An antibody Fv against the cyanophage Pam3 baseplate plug gp18

The target is a cyanophage baseplate protein containing the Pam3 plug gp18 domain, and the sequence here may cover only one domain of it.

Target sequence: MAILGNIDINTFTKIYEIELSQEPNQSFDMYLGDDSFKFDIRTYAGNQTRINIKANDEVIVNYAPVNTAMVNLNYFSNFKKGAFFFWQNENKIIENPNFENFGNGLKLYYGSF

Starting Fv: VH: QVQLVQSGAEVKKPGSSVKVSCKASGGTIRDFVISWVRQAPGQGLEWMGWIIPFLDLTNYAQKFQGRVIITADESSNTAYMELNSLKSEDTAVYYCAKQPSDLELYSDSTTDLNEGIWGQGTMVTVSS VL: DIVLTQTPLSLPVSLGDQASISCRSSQSLLHSNGNTYLHWYLQKPGQSPKLLIYKVSNRASGVPDRFSGSGSGTDFTLKISRVEAEDLGVYFCSQFNLSPPQTFGAGTKLELK

A model of the two together, with the target as the first chain:
Amino acid sequence: MAILGNIDINTFTKIYEIELSQEPNQSFDMYLGDDSFKFDIRTYAGNQTRINIKANDEVIVNYAPVNTAMVNLNYFSNFKKGAFFFWQNENKIIENPNFENFGNGLKLYYGSF
Amino acid sequence: QVQLVQSGAEVKKPGSSVKVSCKASGGTIRDFVISWVRQAPGQGLEWMGWIIPFLDLTNYAQKFQGRVIITADESSNTAYMELNSLKSEDTAVYYCAKQPSDLELYSDSTTDLNEGIWGQGTMVTVSS
Amino acid sequence: DIVLTQTPLSLPVSLGDQASISCRSSQSLLHSNGNTYLHWYLQKPGQSPKLLIYKVSNRASGVPDRFSGSGSGTDFTLKISRVEAEDLGVYFCSQFNLSPPQTFGAGTKLELK
Repeated sequence: MAILGNIDINTFTKIYEIELSQEPNQSFDMYLGDDSFKFDIRTYAGNQTRINIKANDEVIVNYAPVNTAMVNLNYFSNFKKGAFFFWQNENKIIENPNFENFGNGLKLYYGSF
Repeated sequence: QVQLVQSGAEVKKPGSSVKVSCKASGGTIRDFVISWVRQAPGQGLEWMGWIIPFLDLTNYAQKFQGRVIITADESSNTAYMELNSLKSEDTAVYYCAKQPSDLELYSDSTTDLNEGIWGQGTMVTVSS
Repeated sequence: DIVLTQTPLSLPVSLGDQASISCRSSQSLLHSNGNTYLHWYLQKPGQSPKLLIYKVSNRASGVPDRFSGSGSGTDFTLKISRVEAEDLGVYFCSQFNLSPPQTFGAGTKLELK
């Protein structure tokens, strides 16, 4: 089965792992393929970690909660060249996903079409 | 260039299990899909399953579901295929392979373009 | 499962001949991303399969230009413009893109007359 949540990995040409530190607040940018991305991760009261992503200076993920559901975070954006998603293995249960899980059971990926 | 080197030939009794190893060099096993394919003597190729190590995701052919376990160990850079409850019809050469696919984990430090690399094969003979 | 039917099953040739091998799929191999995941392999006696052509027409590294692949949808062809002794062996077509389950043609034995 190549479909994970609402992500069909057969549609990707490349997958990138976006390394996140275990810091409650972090910002960085990078190129993935020909596109420039800016990431802003902020954590609010109650360890509520959220992620903002800009593609070529346009917001495509607007401070969405970190989650363990395998969904396209930028699904409703105008950016159609790829999909950002979190992934965890099936044998781990993360009940309140937050920055402490980054690199420790929870990883961020980008799949380009 | 990625190379896949498999463990040596094995002779097994019916009902036992075999675990074949597939060690990568020139690349990192975590970064690409590893498939397992077998070929019985004088027969064609039969897909058994694959693993995507960076997603910890496996998929098995229906024929082998419940009998096959495919794993990867990043620390040893080695993939494994274990086939349980062996029968005489499981006598075959077992291959691990990185097959042609666009799907792989991209890394800025090193990107080996892997068009298709097969291990040398491991003969498993099941006889009473 | 997708059935791949190769013709002929045996292809006797003289060195220097052109050879042509057909692979027909039980359903279209065109993916929604625009790629067609049909590949060709050569297996020589006592050796593992070696990739020749991937995604219909792309030659793998080190494969001589006398090998060419073509086709679309359900009908595919591998051609060898001038057969050399090193080209003898069994040729397989295969379809693979993670899902559905990979399948292989039964093979075409290229052999001397």

The site on the target includes a short helix (Ile9 to Thr11), a strand (Thr13 to Glu17), the strand residues Trp87, Lys107 and Tyr109, and loops near the N-terminus and elsewhere. Residues are numbered sequentially along each chain, without a standard antibody scheme. All structures and binding effects here come from computation, and none has been measured. Each candidate is compared with the parent sequence, the best design up to that point.

The first candidate is heavy I52L + L55F + L105E. In CDR-H2, Ile52 grazes target Ile9, while Leu55 rests on target Trp87 and Tyr109. In CDR-H3, Leu105 lies along target Ile15, Tyr16 and Glu17. For binding to the target, the combination is predicted to be very harmful. No reliable pose emerges. A carboxylate beside target Ile15 and Glu17 could be unwelcome, but the three substitutions cannot be separated.

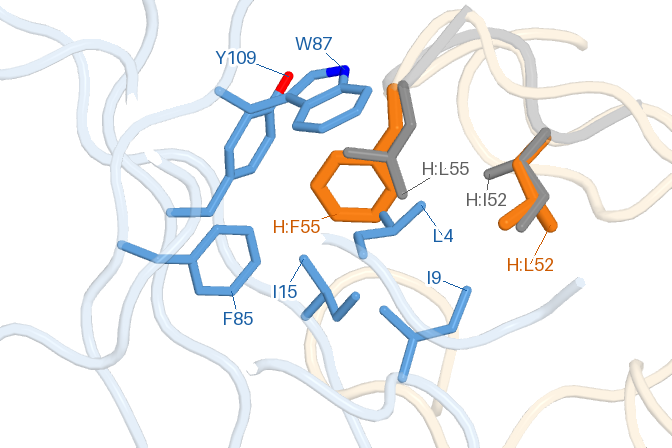
Heavy L55F and I52L laid onto the parent pose near target Ile9, Trp87 and Tyr109, with old side chains gray, new ones orange and target residues blue. Each close-up shows one of several predicted models, with close polar atoms joined by dashes; the text goes by what most predictions agree on, which may be fewer bonds.

Next is heavy L57F + L103M with light S99N. Heavy Leu57 touches target Leu4, heavy Leu103 touches target Ile15, and light Ser99 makes a backbone hydrogen bond with target Asn10. This set probably impairs binding, as modelled. Phe57 reaches target Ile9 and Trp87, and Met103 adds target Phe12, but Asn99 has no lasting contact. The extra packing may not repay the lost contacts.

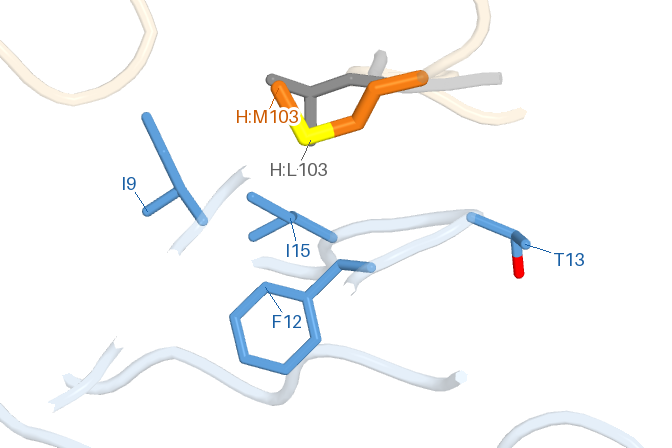
Heavy L103M beside target Phe12 and Ile15.

In heavy N59F + D102S + Y106V, the outgoing Asn59 hydrogen-bonds to the backbone of target Met1, and Asp102 sits against target Thr13. Tyr106 packs on target Tyr16 and pairs its backbone with target Ile15. The change seems to help greatly in the prediction, and this becomes the parent sequence. Phe59 packs on target Ala2, Ser102 only brushes the target, and Val106 keeps its predecessor's contacts while adding target Lys14. Heavy Phe54 and Leu55 gain packing on that strand, although heavy Glu104 loses its salt bridge to target Lys14. Smaller CDR-H3 side chains may let the loop settle closer.

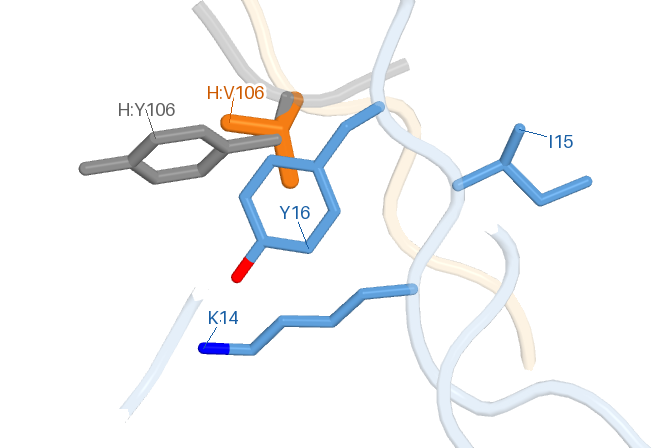
Heavy Y106V with target Lys14, Ile15 and Tyr16.

Heavy L57F + F59M + V106L revisits Phe59 and Val106, along with Leu57, which now touches target Met70 and Trp87. This variant is predicted to bind less tightly than the parent sequence. Leu106 preserves the strand contacts and Phe57 meets target Leu4, Ile9 and Trp87, but Met59 merely skims target Met1. Losing the ring against target Ala2 is a plausible cost. L57F also appears in an earlier setback, though never alone.

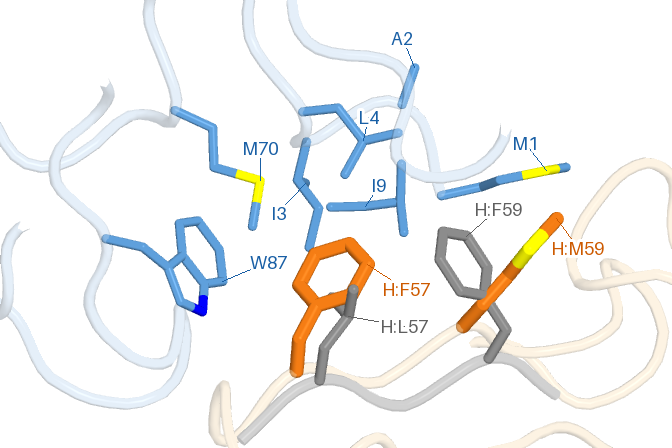
Heavy L57F and F59M among target Met1, Ala2, Leu4, Ile9 and Trp87.

The following candidate joins heavy L103D + E104L to light L98G. Heavy Leu103 covers target Phe12 through Ile15. Heavy Glu104 pairs its backbone with target Thr13 and Ile15 and leans on target Lys14, while light Leu98 lightly touches the helix. Under these substitutions, the interface is expected to become much weaker. The model cannot place the Fv with confidence. Exchanging the nonpolar and acidic positions likely mismatches both, putting a charge against target Phe12 and Ile15 and removing one beside target Lys14.

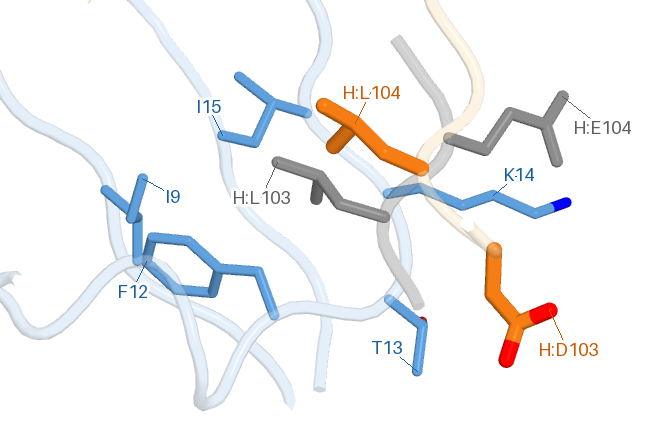
Heavy E104L and L103D laid onto the parent pose along target Phe12 to Ile15.

Heavy F54L + L57R + S102I replaces Phe54, which spans target Ile15, Tyr16, Glu17 and Tyr109, together with Leu57 on target Met70 and Trp87 and the lightly engaged Ser102. For binding, the trio is computed to be strongly harmful. With no dependable pose, the reasons are guesses: leucine covers less surface than a ring, and arginine brings charge to a hydrophobic patch.

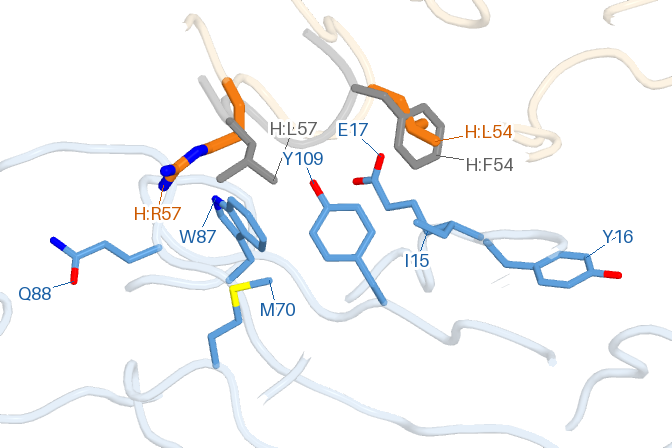
Heavy F54L and L57R near target Ile15, Met70, Trp87 and Tyr109.

Then comes heavy S102Y with light N33W + S99A. Heavy Ser102 brushes target Asn10, Phe12 and Thr13, light Asn33 has no stable contact, and light Ser99 hydrogen-bonds to target Asn10. The set is predicted to impair binding severely. Its placement is again uncertain. Both candidates that enlarge Ser102 fare badly, suggesting limited room, though each carries other changes.

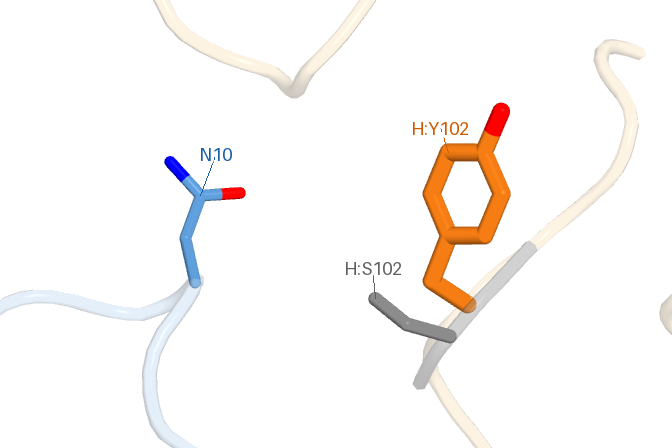
Heavy S102Y near target Asn10.

Heavy L105F alters a single residue, a leucine that now packs only on target Ile15. The change seems to help predicted binding and is carried forward. Phe105 has the same partner, so the contacts do not explain the gain. Its broader face may simply cover the isoleucine better.

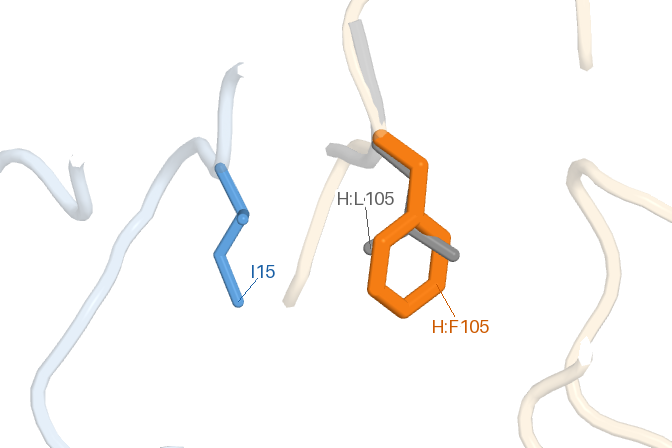
Heavy L105F against target Ile15.

Heavy L55R + L57V comes with light N97Y. Heavy Leu55 nestles among target Ile9, Ile15 and Tyr109 and makes a backbone hydrogen bond with target Trp87. Heavy Leu57 touches target Leu4 and Trp87, and light Asn97 grazes target Asn10. This variant is expected to bind far less tightly than the parent sequence. No convincing complex forms in the model, perhaps because arginine is too long and polar for the leucine's niche.

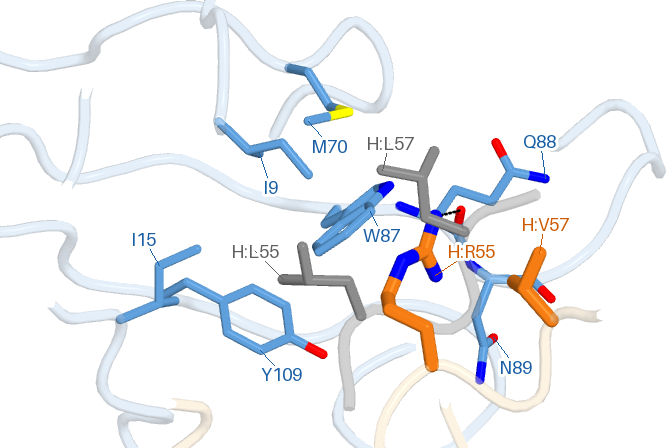
Heavy L55R and L57V near target Ile9, Ile15, Trp87 and Tyr109.

Another candidate combines heavy R30K + F54Y with light L98F. Arg30, in CDR-H1, forms a salt bridge with target Glu17 but also lies near the like-charged target Lys107. Heavy Phe54 spans the strand and target Tyr109, and light Leu98 hardly reaches target Asn10. Under these substitutions, the interface is predicted to become stronger, and all three enter the parent sequence. Tyr54 retains the ring's packing and adds a hydrogen bond to the backbone of target Glu17. Light Phe98 packs on target Ile9 and Asn10, with a backbone hydrogen bond to the latter. These gains plausibly outweigh the salt bridge that Lys30 gives up.

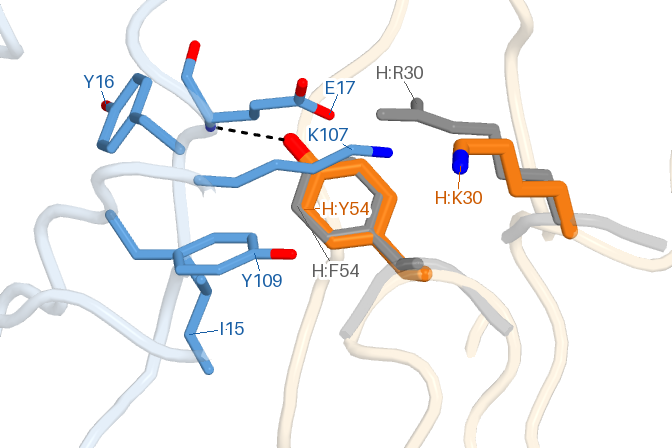
Heavy F54Y and R30K with target Ile15, Tyr16, Glu17, Lys107 and Tyr109.

Heavy E104R reverses the charge of the residue that rests on target Lys14 and pairs with the strand backbone. For binding to the target, it is predicted to be very harmful. The backbone bonds to target Thr13 and Ile15 survive, but packing on Lys14 disappears, and light-chain contacts around the helix rearrange. Repulsion from the lysine is a likely cause, so charge seems to matter here even without a salt bridge.

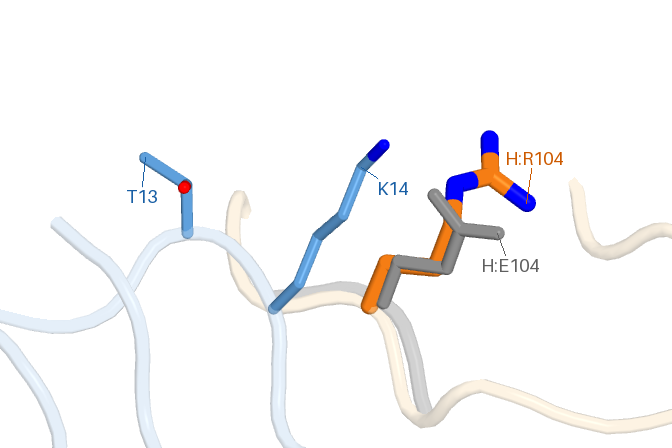
Heavy E104R beside target Thr13 and Lys14.

Heavy L55V + F59I + F105L changes three nonpolar residues: Leu55 on target Ile15 and Tyr109, Phe59 on target Ala2 and Leu4, and Phe105 on target Ile15. As modelled, it probably impairs binding a great deal. The Fv shifts, with Val55 taking over contacts that heavy Tyr54 held and Ile59 moving to target Met70 and Trp87. Heavy Asp56 gains a salt bridge to target Lys107, apparently too little compensation. The smaller side chains may fail to hold CDR-H2 in register, and one substitution undoes the favorable L105F.

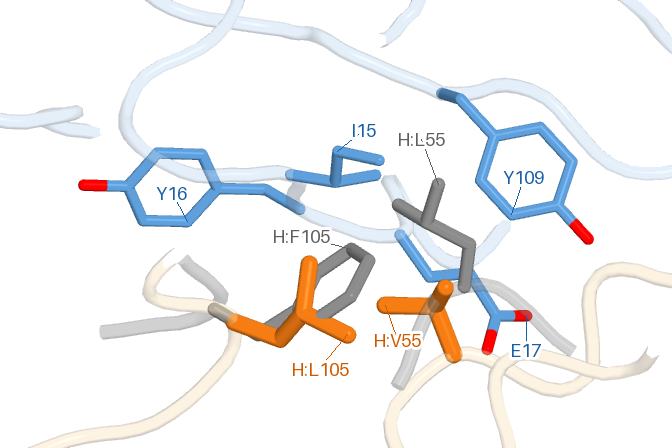
Heavy L55V and F105L near target Ile15, Tyr16, Glu17 and Tyr109, with the parent laid onto the new pose.

Heavy L103I + V106I is paired with light N33F. Heavy Leu103 covers target Phe12 through Ile15, heavy Val106 meets target Lys14 to Tyr16, and light Asn33 skims target Thr13. The change seems to hurt predicted binding badly. Ile106 keeps the valine's contacts and Phe33 finds target Phe113, but Ile103 retains only target Ile15. Branching next to the backbone may prevent it from lying along the strand as leucine does.

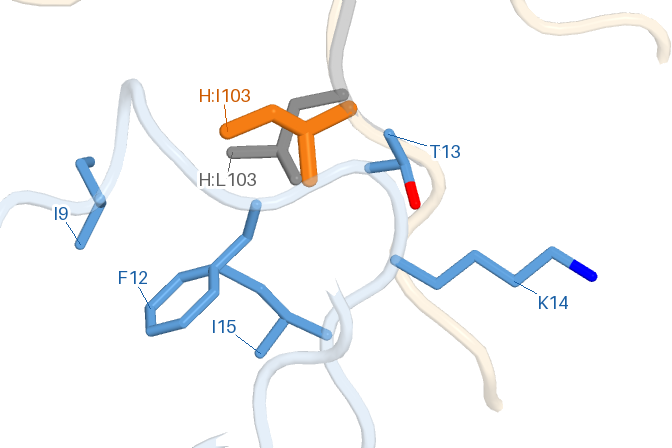
Heavy L103I with target Phe12, Thr13, Lys14 and Ile15.

Heavy L55N + E104Q + V106Y alters Leu55, on target Ile15 and Tyr109, and both Glu104 and Val106, whose backbones pair with the target strand. This variant is computed to bind much less tightly than the parent sequence. The pose moves: Asn55 holds only target Tyr109, Gln104 scarcely meets target Thr13, and Tyr106 loses steady contact. Tyrosine does pair with the strand in the starting design, so its loss here probably reflects the combination.

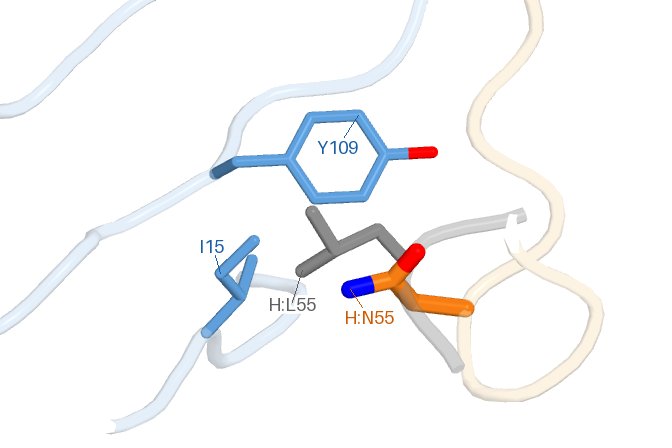
Heavy L55N near target Ile15 and Tyr109, with the parent laid onto the new pose.

The best design overall carries heavy R30K + F54Y + N59F + D102S + L105F + Y106V and light L98F. Its modelled interface is confident, and it is predicted to bind far better than the starting Fv.

Final sequence: VH: QVQLVQSGAEVKKPGSSVKVSCKASGGTIKDFVISWVRQAPGQGLEWMGWIIPYLDLTFYAQKFQGRVIITADESSNTAYMELNSLKSEDTAVYYCAKQPSSLEFVSDSTTDLNEGIWGQGTMVTVSS VL: DIVLTQTPLSLPVSLGDQASISCRSSQSLLHSNGNTYLHWYLQKPGQSPKLLIYKVSNRASGVPDRFSGSGSGTDFTLKISRVEAEDLGVYFCSQFNFSPPQTFGAGTKLELK

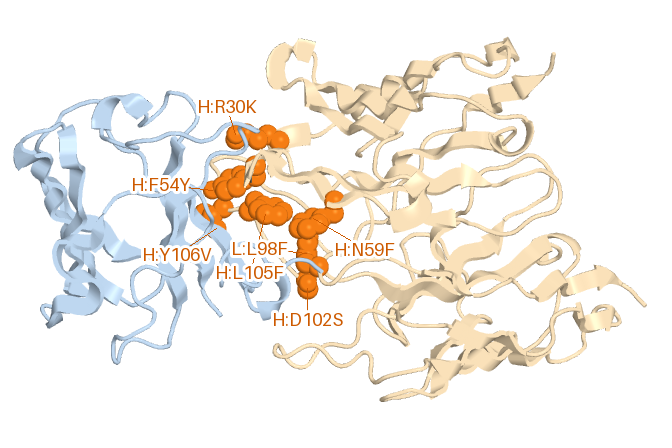
The final complex, with the target pale blue, the Fv pale orange and side chains that differ from the start as orange spheres.

The predictions favor a binder that pairs CDR-H3 with the target's Thr13 to Ile15 backbone, through heavy positions 104 and 106, and surrounds target Ile15 with hydrophobic side chains. Single substitutions give the clearest evidence: phenylalanine over leucine at heavy 105, and glutamate over arginine at heavy 104, beside target Lys14.

The remaining preferences come from combined changes and are less certain. In the heavy chain, they are tyrosine at 54 across the strand, leucines at 55 and 57 near target Tyr109 and Trp87, phenylalanine at 59 by the target's N-terminus, a small residue at 102, leucine at 103 and valine at 106. In the light chain, they are phenylalanine at 98 on the helix and serine at 99 bonding to target Asn10. The models argue against charged residues at heavy 55, 57, 103 and 105, positive charge facing target Lys14, bulk at heavy 102, and substitutions that pull the heavy loops out of register.